A leucine flanked by a proline and a lysine sits at the heart of this binding site, on a Mov34/MPN/PAD-1 family protein from Myxococcia. Facing it is a helical minibinder of 63 residues. Every structure and every effect on binding described here is computed, not measured.

The target sequence: MLNAHEILQQPAIRAQVDAHAMAWFPRECCGLLVEGPDGAEAVLLENLADKYHALDPETYPRQAEIAYILNPLKIMAQEEAGRRVVAIFHSHCGYGSYFSQEDIEQALAPRFEPDEPAQPRYPGVEYVVLNAHAEGVRGYRSFRFDDASGAFVESSRHGDIRGSKEQG

The starting binder: NKFKISKDKAALVKQAKQAEKDGELDEFIEFLEEEADTTEDPQLALAIIEAVVEIKMEQKLKQ

Structure prediction before any mutation:
């Protein structure tokens, strides 16, 4: 079974993901990395953040420049088709590949009791944060939920992961 | 346009329960998913996404 980093080492997949990030820039992109019987592929998705913000800015206060929202039916469709969703990816536009508190909150299942342990919304799924800038995607980090610590931890990194203001 | 739908999640779930009784649930779900992909109305898209997630979760619990 491949992980997110191994899939992104395939040049055709990496190029497709980078092109998707650049087409959305300076808005965040999103999509999936999946594995099926015929190998791995990227699934390019629409970032719905601006549509949700326009409908209900109190519930969805962030716009696509700093947030992403994907259609979860696209995740379910991969599983129904017999493919494993390996990762959800999105891009940060100039901010670097950190996994923000907002990213973490989106990646966790809702808690109904205050003392419930943290659980991932999609067990076993990694998150990839692409470091997109005006000239291209400079690198990425990936994150996985660690059951022992109850938190997301970095699972890989590649290339330049810093935001524009962090460059010395 | 085989189905007439509203922008209301609860109405869509209720309509899905009726479609299930009529033997048309799979067809209704396919219609909803296609509409969510093609509509330019965020209210409709959101209502459909939330309704179909609920419908599919309920189907899982019956198994």
């Amino acid at each position: 079974m491949l992980n997110a980093h191994e899939i992104l080492q395939q040049p055709a997949i990496r190029a497709q993901v980078d092109a998707h990030a650049m087409a959305w820039f300076p808005r965040e992109c999103c999509g999936l990395l999946v594995e099926g019987p015929d190998g791995a592929e990227a699934v390019l998705l629409e970032n719905l953040a601006d549509k949700y913000h326009a409908l209900d800015p109190e519930t969805y206060p962030r716009q696509a420049e700093i947030a992403y929202i994907l259609n979860p039916l696209k995740i379910m469709a991969q599983e129904e088709a017999g493919r494993r969703v390996v990762a959800i990816f999105h891009s940060h536009c100039g901010y670097g590949s950190y996994f923000s508190q907002e990213d973490i909150e989106q990646a966790l299942a809702p808690r109904f009791e205050p003392d419930e342990p943290a659980q991932p919304r999609y067990p076993g799924v990694e998150y990839v944060v692409l470091n997109a800038h005006a000239e291209g995607v400079r690198g990425y980090r990936s994150f996985r939920f660690d059951d022992a610590s109850g938190a997301f931890v970095e699972s890989s990194r590649h290339g330049d992961i810093r935001g524009s203001k962090e460059q010395g | 346009n085989k189905f007439k739908i509203s922008k209301d999640k609860a109405a869509l779930v209720k309509q899905a329960k009726q479609a299930e009784k009529d033997g048309e649930l799979d067809e209704f779900i396919e219609f909803l998913e296609e509409e969510a992909d093609t509509t330019e109305d965020p209210q409709l898209a959101l209502a459909i996404i939330e309704a179909v997630v609920e419908i599919k979760m309920e189907q899982k619990l019956k198994q």

That leucine is the target's Leu73, which forms a nonpolar patch with Pro72 and Met76. The binder's third helix lies across this patch and extends to a second one at target Tyr52 and Leu55. On the binder's second helix, Asp37 pairs with target Lys74, while Glu33 sits near the like charge of target Glu80. Each step edits the baseline, meaning the best binder so far.

Step 1 combines Asp37Glu, Ile49Val and Val53Gly. Asp37 forms the salt bridge to target Lys74, Ile49 rests against target Asn71, Pro72 and Leu73, and Val53 grazes the Leu73 patch. Benchmarked against the baseline, the variant ranks far lower for predicted binding. It has no reliable placement on the target. Lost nonpolar bulk and a lengthened acid are both possible causes.

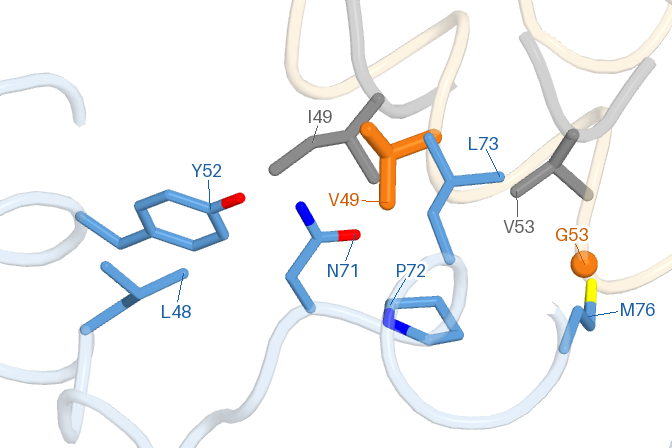
Ile49Val and Val53Gly near target Pro72, Leu73 and Met76, with old side chains gray, new ones orange and target residues blue. In every panel, a dashed line is a polar contact in that particular model; only those that persist from model to model count as bonds in the text.

Step 2 makes Asp37Tyr alone, replacing the partner of target Lys74. With this edit, the design likely ranks far below the baseline as a binder. Its position is uncertain, but a neutral ring cannot form a salt bridge, which suggests that the aspartate's charge or small size matters.

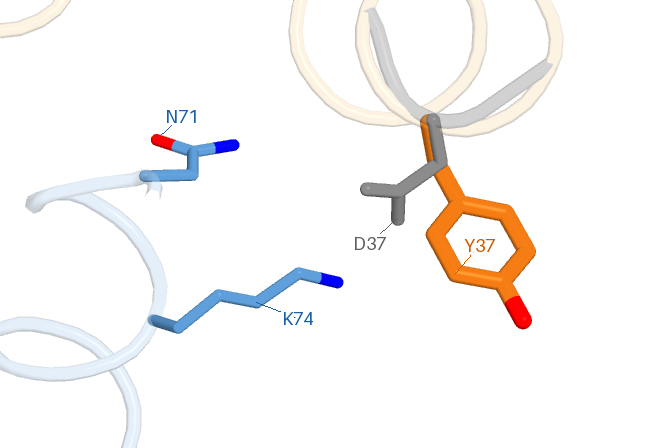
Asp37Tyr laid onto the baseline pose, beside target Asn71 and Lys74.

Step 3 brings Leu46Ile, Val52Glu and Lys56Tyr to the third helix. Leu46 lies against target Tyr52 and Leu55, Val52 meets target Leu73, and Lys56 leans on target Met76 while pairing with Glu80. The modelled interface after these edits is plausibly far less stable. No dependable arrangement emerges. An acid beside a leucine and a missing salt bridge could each be costly.

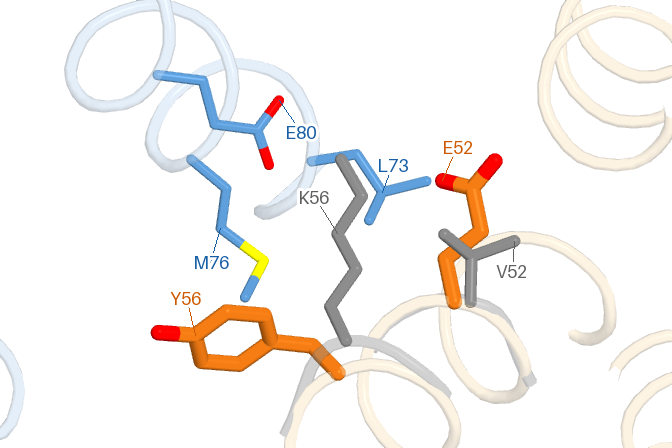
Lys56Tyr and Val52Glu laid onto the baseline pose, with target Leu73, Met76 and Glu80.

Step 4 pairs Pro42Glu with Ile49Leu. Pro42 touches target Lys51, and Ile49 covers target Asn71 through Leu73. In this mutant, predicted binding is greatly diminished. The new contacts cannot be trusted. Leucine keeps the size and greasiness of isoleucine, so either side-chain shape matters at 49, or an acid suits 42 poorly, or both.

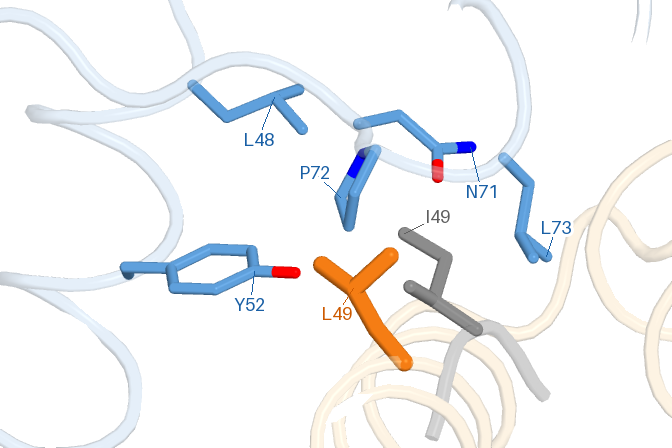
Ile49Leu among target Tyr52, Asn71, Pro72 and Leu73.

Step 5 tries Asp37Gly, Pro42Asp and Val53Ile. The old residues respectively pair with target Lys74, contact target Lys51 and skim the Leu73 patch. In the prediction, these edits appear to impair binding severely. The binder finds no clear seat. Glycine removes a charge and may loosen the second helix, though its share of the loss is unknown.

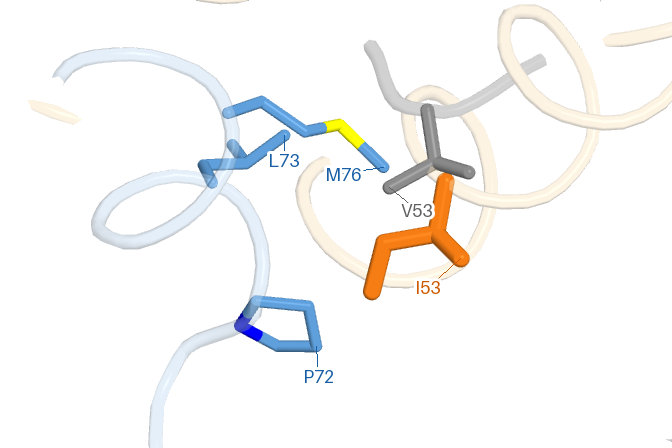
Val53Ile opposite target Pro72, Leu73 and Met76.

Step 6 joins Asp37Gln, Leu46Ile and Met57Leu. Asp37 holds target Lys74, Leu46 covers target Tyr52 and Leu55, and Met57 only brushes target Met76. Adding these edits should make binding much weaker. The geometry is unresolved, but glutamine gives up the salt bridge, and isoleucine's branch near the backbone may fit poorly at 46.

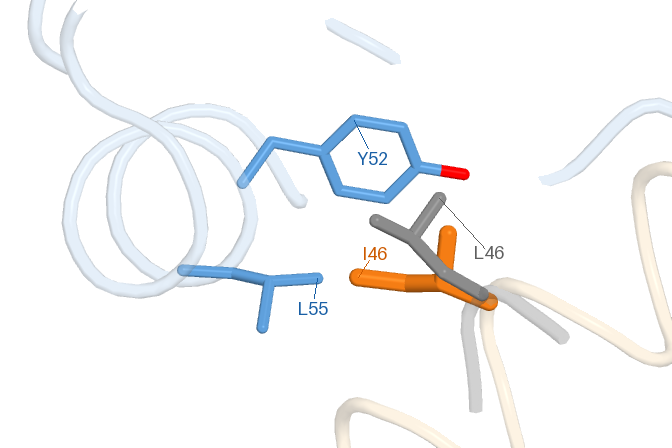
Leu46Ile beside target Tyr52 and Leu55.

Step 7 makes Leu46His alone, at the contact with target Tyr52 and Leu55. Against the baseline, this variant ranks far higher for predicted binding. His46 keeps both contacts and also reaches Tyr60, on a target loop, touching it and forming a hydrogen bond. A flat ring with polar nitrogens probably suits a corner that offers both nonpolar surface and a hydrogen-bond partner. Leu46His enters the baseline.

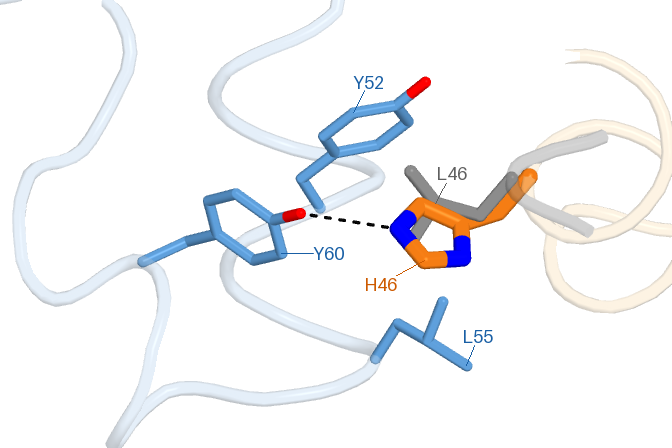
Leu46His with target Tyr52, Leu55 and Tyr60.

Step 8 applies Asp37Glu and Ile49Val, at the bridge to target Lys74 and the contact with target Asn71 through Leu73. With these edits, the design likely ranks far below the baseline as a binder. No convincing pose results. Val53 is intact this time, so two conservative edits suffice for a large loss, perhaps because one or both positions need an exact reach.

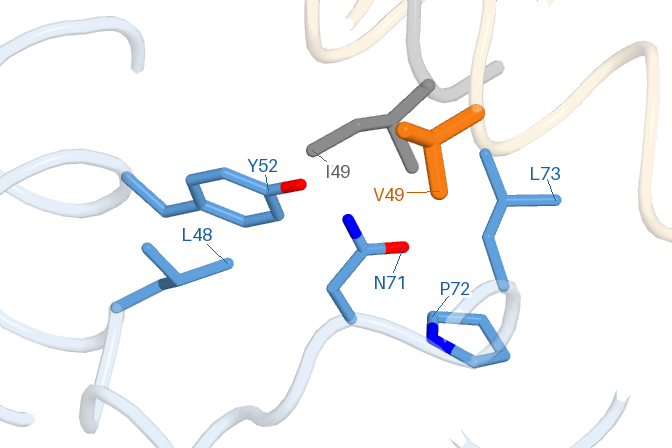
Ile49Val near target Leu48, Asn71, Pro72 and Leu73.

Step 9 combines Asp37Glu, His46Arg and Lys56Arg. The old side chains make polar links to target Lys74, Tyr60 and Glu80 respectively. After these edits, the modelled interface is plausibly much less stable. Its contacts are too uncertain to read. The charges at 37 and 56 are unchanged, which points to the longer side chains or the loss of the histidine ring.

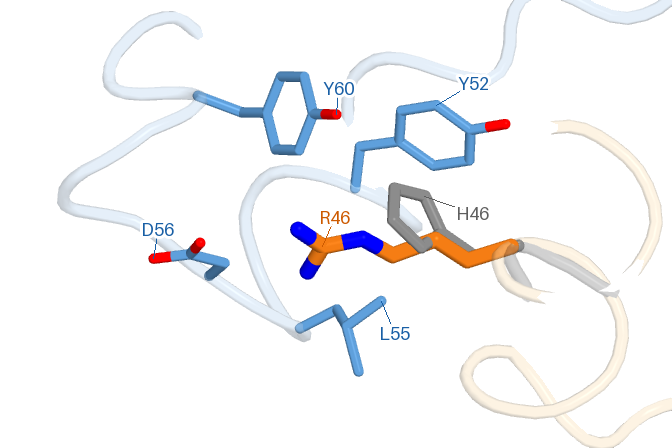
His46Arg laid onto the baseline pose, with target Tyr52, Leu55, Asp56 and Tyr60.

Step 10 introduces Pro42Met, Ile49Tyr and Lys56His. Pro42 now only grazes target Lys51 and Leu55, Ile49 sits on target Asn71 through Leu73, and Lys56 spans target Met76 and Glu80. For this mutant, computed binding is sharply diminished. The binder cannot be placed with confidence. Tyrosine may be too large at 49, and a short, mostly neutral histidine is an unlikely substitute for lysine.

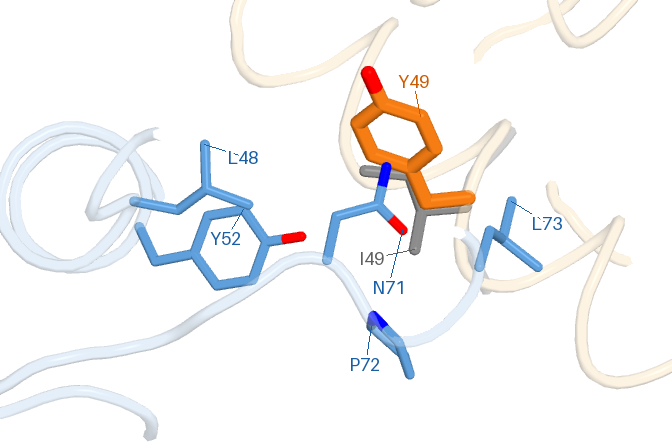
Ile49Tyr laid onto the baseline pose, among target Tyr52, Asn71, Pro72 and Leu73.

Step 11 makes His46Ile and Lys56Leu, replacing the residues that hydrogen-bond to target Tyr60 and pair with target Glu80. The edits appear to impair predicted binding heavily. There is no trustworthy pose to inspect. Neither new side chain can make those polar links, so nonpolar contact alone seems insufficient at one or both positions.

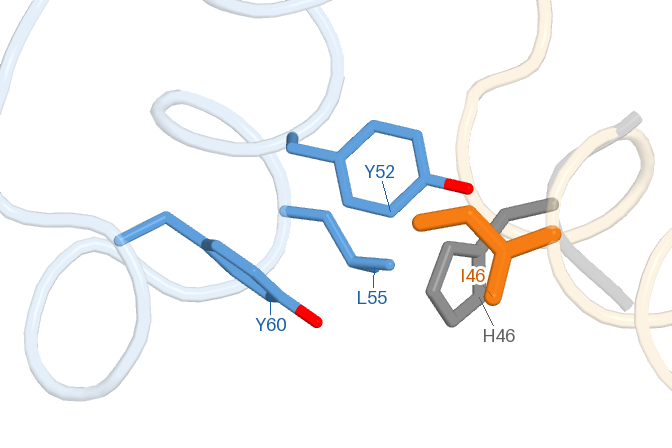
His46Ile next to target Tyr52, Leu55 and Tyr60.

Step 12 pairs Glu30Ala on the second helix with Ala45Glu on the third. Neither old residue touches the target consistently. Adding these edits should make binding tighter. Glu45 forms a salt bridge with target Lys51, despite lying near the like charge of target Glu46, and binder Pro42 takes over from Gln43 against target Leu55. The new bridge is the likeliest reason, although Glu30Ala may contribute. Both edits join the baseline.

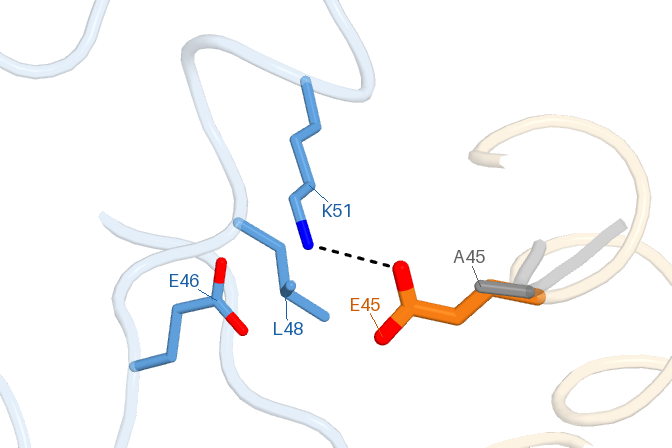
Ala45Glu with target Glu46, Leu48 and Lys51.

Step 13 tries Gln43Glu and Glu45Gly. Gln43 just brushes target Leu55, while Glu45 pairs with target Lys51. Benchmarked against the baseline, the variant ranks far lower for predicted binding. Glu43 settles against target Leu55, but Pro42 leaves it, and Gly45 makes no lasting contact. The missing bridge and glycine's tendency to weaken helices are reasonable suspects.

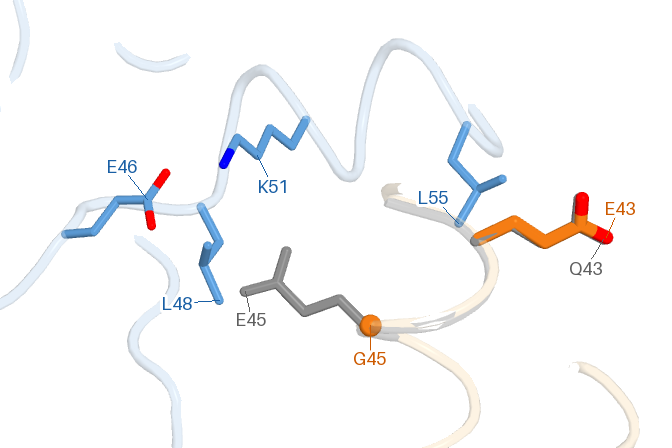
Glu45Gly and Gln43Glu near target Glu46, Lys51 and Leu55.

Step 14 combines Asp37Ser, Glu45Ser and Ile49Val. The two acids pair with target Lys74 and Lys51, and Ile49 lies on target Asn71 through Leu73. With these edits, the design likely falls far below the baseline as a binder. Its placement is unclear. Serine can maintain neither salt bridge, and valine probably thins the central contact as well.

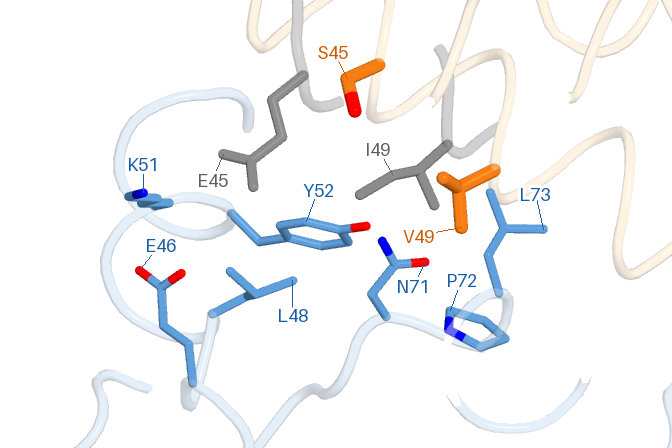
Ile49Val and Glu45Ser with target Lys51, Asn71, Pro72 and Leu73.

Step 15 makes Gln43Glu alone, at the faint contact with target Leu55. The modelled interface is plausibly about as stable as before, and the baseline keeps Gln43. Glu43 lies more fully against that leucine but gains no salt bridge, which may explain the indifference. This implicates Glu45Gly in the loss at step 13.

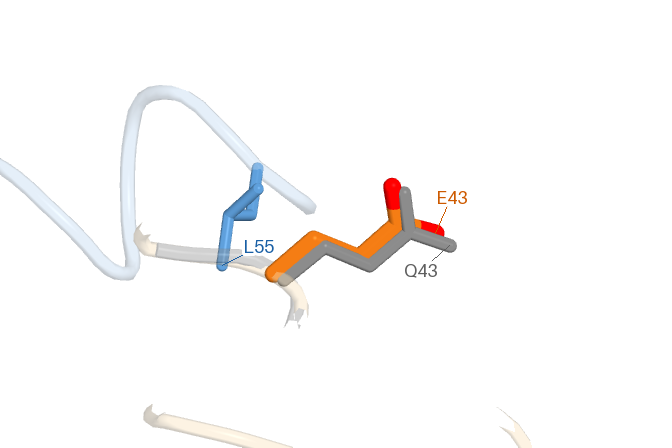
Gln43Glu beside target Leu55.

Step 16 brings together Asp37Arg, Gln43Arg and His46Phe. Asp37 pairs with target Lys74, Gln43 skims target Leu55, and His46 hydrogen-bonds to target Tyr60. In this mutant, predicted binding is greatly diminished. Phe46 still touches target Tyr52, Leu55 and Tyr60 but lacks the hydrogen bond, and Arg37 loses hold of the target. Arg43 gains contact with target Leu55, as does Met57 with target Met76. The added packing apparently cannot make up for the lost polar links.

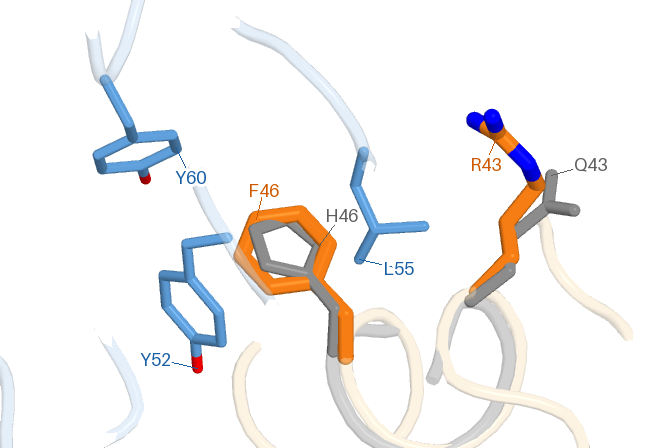
His46Phe and Gln43Arg with target Tyr52, Leu55 and Tyr60.

Step 17 applies Pro42Val, Gln43Glu and Leu61Ala. Pro42 rests on target Leu55, Gln43 grazes it, and Leu61 has no consistent target partner. The edits appear to improve predicted binding. Val42 contacts both Lys51 and Leu55 of the target, Glu43 also meets that leucine, and binder Met57 settles onto target Met76. Valine's broader nonpolar contact is a plausible cause, since Gln43Glu alone changes little, but Leu61Ala cannot be excluded. All three edits pass into the baseline.

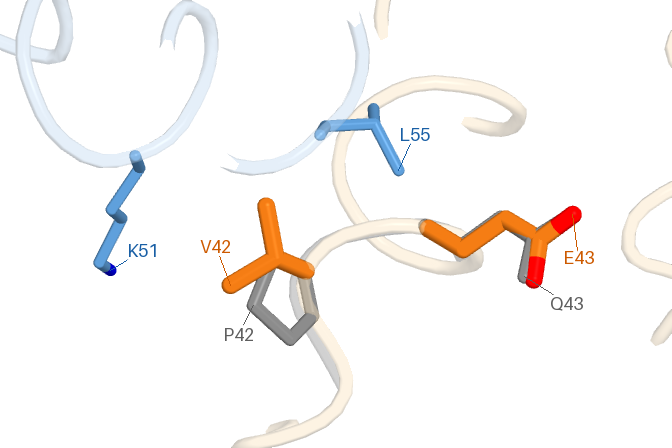
Pro42Val and Gln43Glu opposite target Lys51 and Leu55.

Step 18 makes Val42Gln alone, at the contact with target Lys51 and Leu55. Adding this edit should make binding much weaker. Gln42 touches the same residues, yet binder Glu43 loses its packing with target Leu55, and His46 its packing with target Tyr60. The longer, polar side chain may disturb how this end of the helix sits.

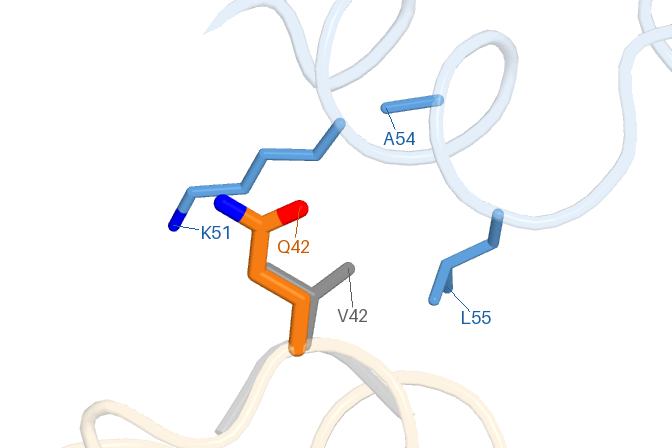
Val42Gln near target Lys51, Ala54 and Leu55.

Step 19 pairs Val52Ala with Val53Ala. Both valines now press on target Leu73, and Val53 also on target Pro72. Against the baseline, the variant ranks far lower for predicted binding. Ala52 still reaches the leucine, but Ala53 disengages and the binder shifts. Ile49 leaves target Leu73, Lys56 trades target Glu80 for Glu79, and binder Ile29 replaces Met57 against target Met76. Together, the valines probably hold the helix in register.

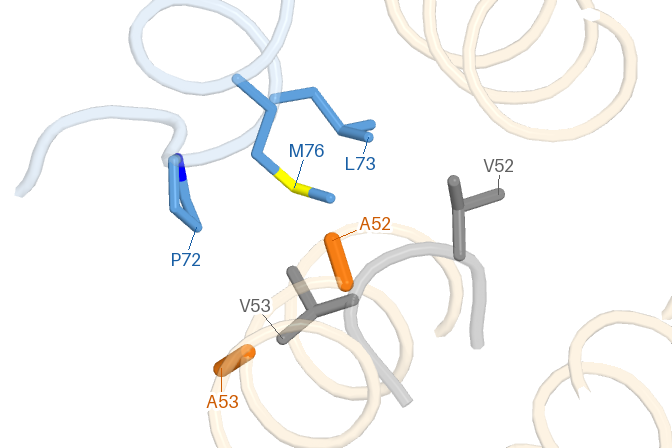
Val52Ala and Val53Ala facing target Pro72, Leu73 and Met76.

The best design overall comes from step 17 and carries Glu30Ala, Pro42Val, Gln43Glu, Ala45Glu, Leu46His and Leu61Ala. It ranks far above the starting binder for predicted binding, and its interface is modelled with confidence.

Its sequence: NKFKISKDKAALVKQAKQAEKDGELDEFIAFLEEEADTTEDVELEHAIIEAVVEIKMEQKAKQ

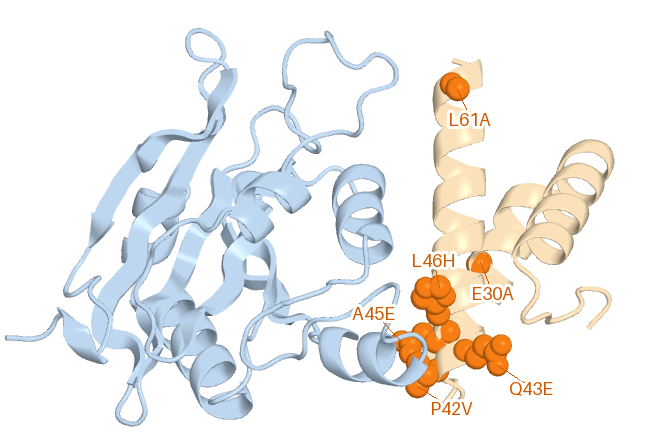
The whole final complex, with the target pale blue, the binder pale orange and side chains that differ from the start as orange spheres.

The predictions favor a binder that lays a nonpolar helix face, made of Ile49, Val52, Val53 and Met57, across target Pro72, Leu73 and Met76. At the second patch they favor histidine at 46, which both packs and hydrogen-bonds to target Tyr60, and a compact nonpolar residue such as valine at 42. Salt bridges surround these contacts, from binder Asp37, Glu45 and Lys56 to target Lys74, Lys51 and Glu80 respectively. Binder position 43 accepts glutamine or glutamate.

Single edits argue against tyrosine at 37 and glutamine at 42. Combined edits argue, less specifically, against other replacements for Asp37, against changing His46, Ile49 or Lys56, against glycine at 45, and against shrinking the valines at 52 and 53 together. Even edits that preserve charge or nonpolar character deserve caution, since the modelled site seems sensitive to side-chain length and shape.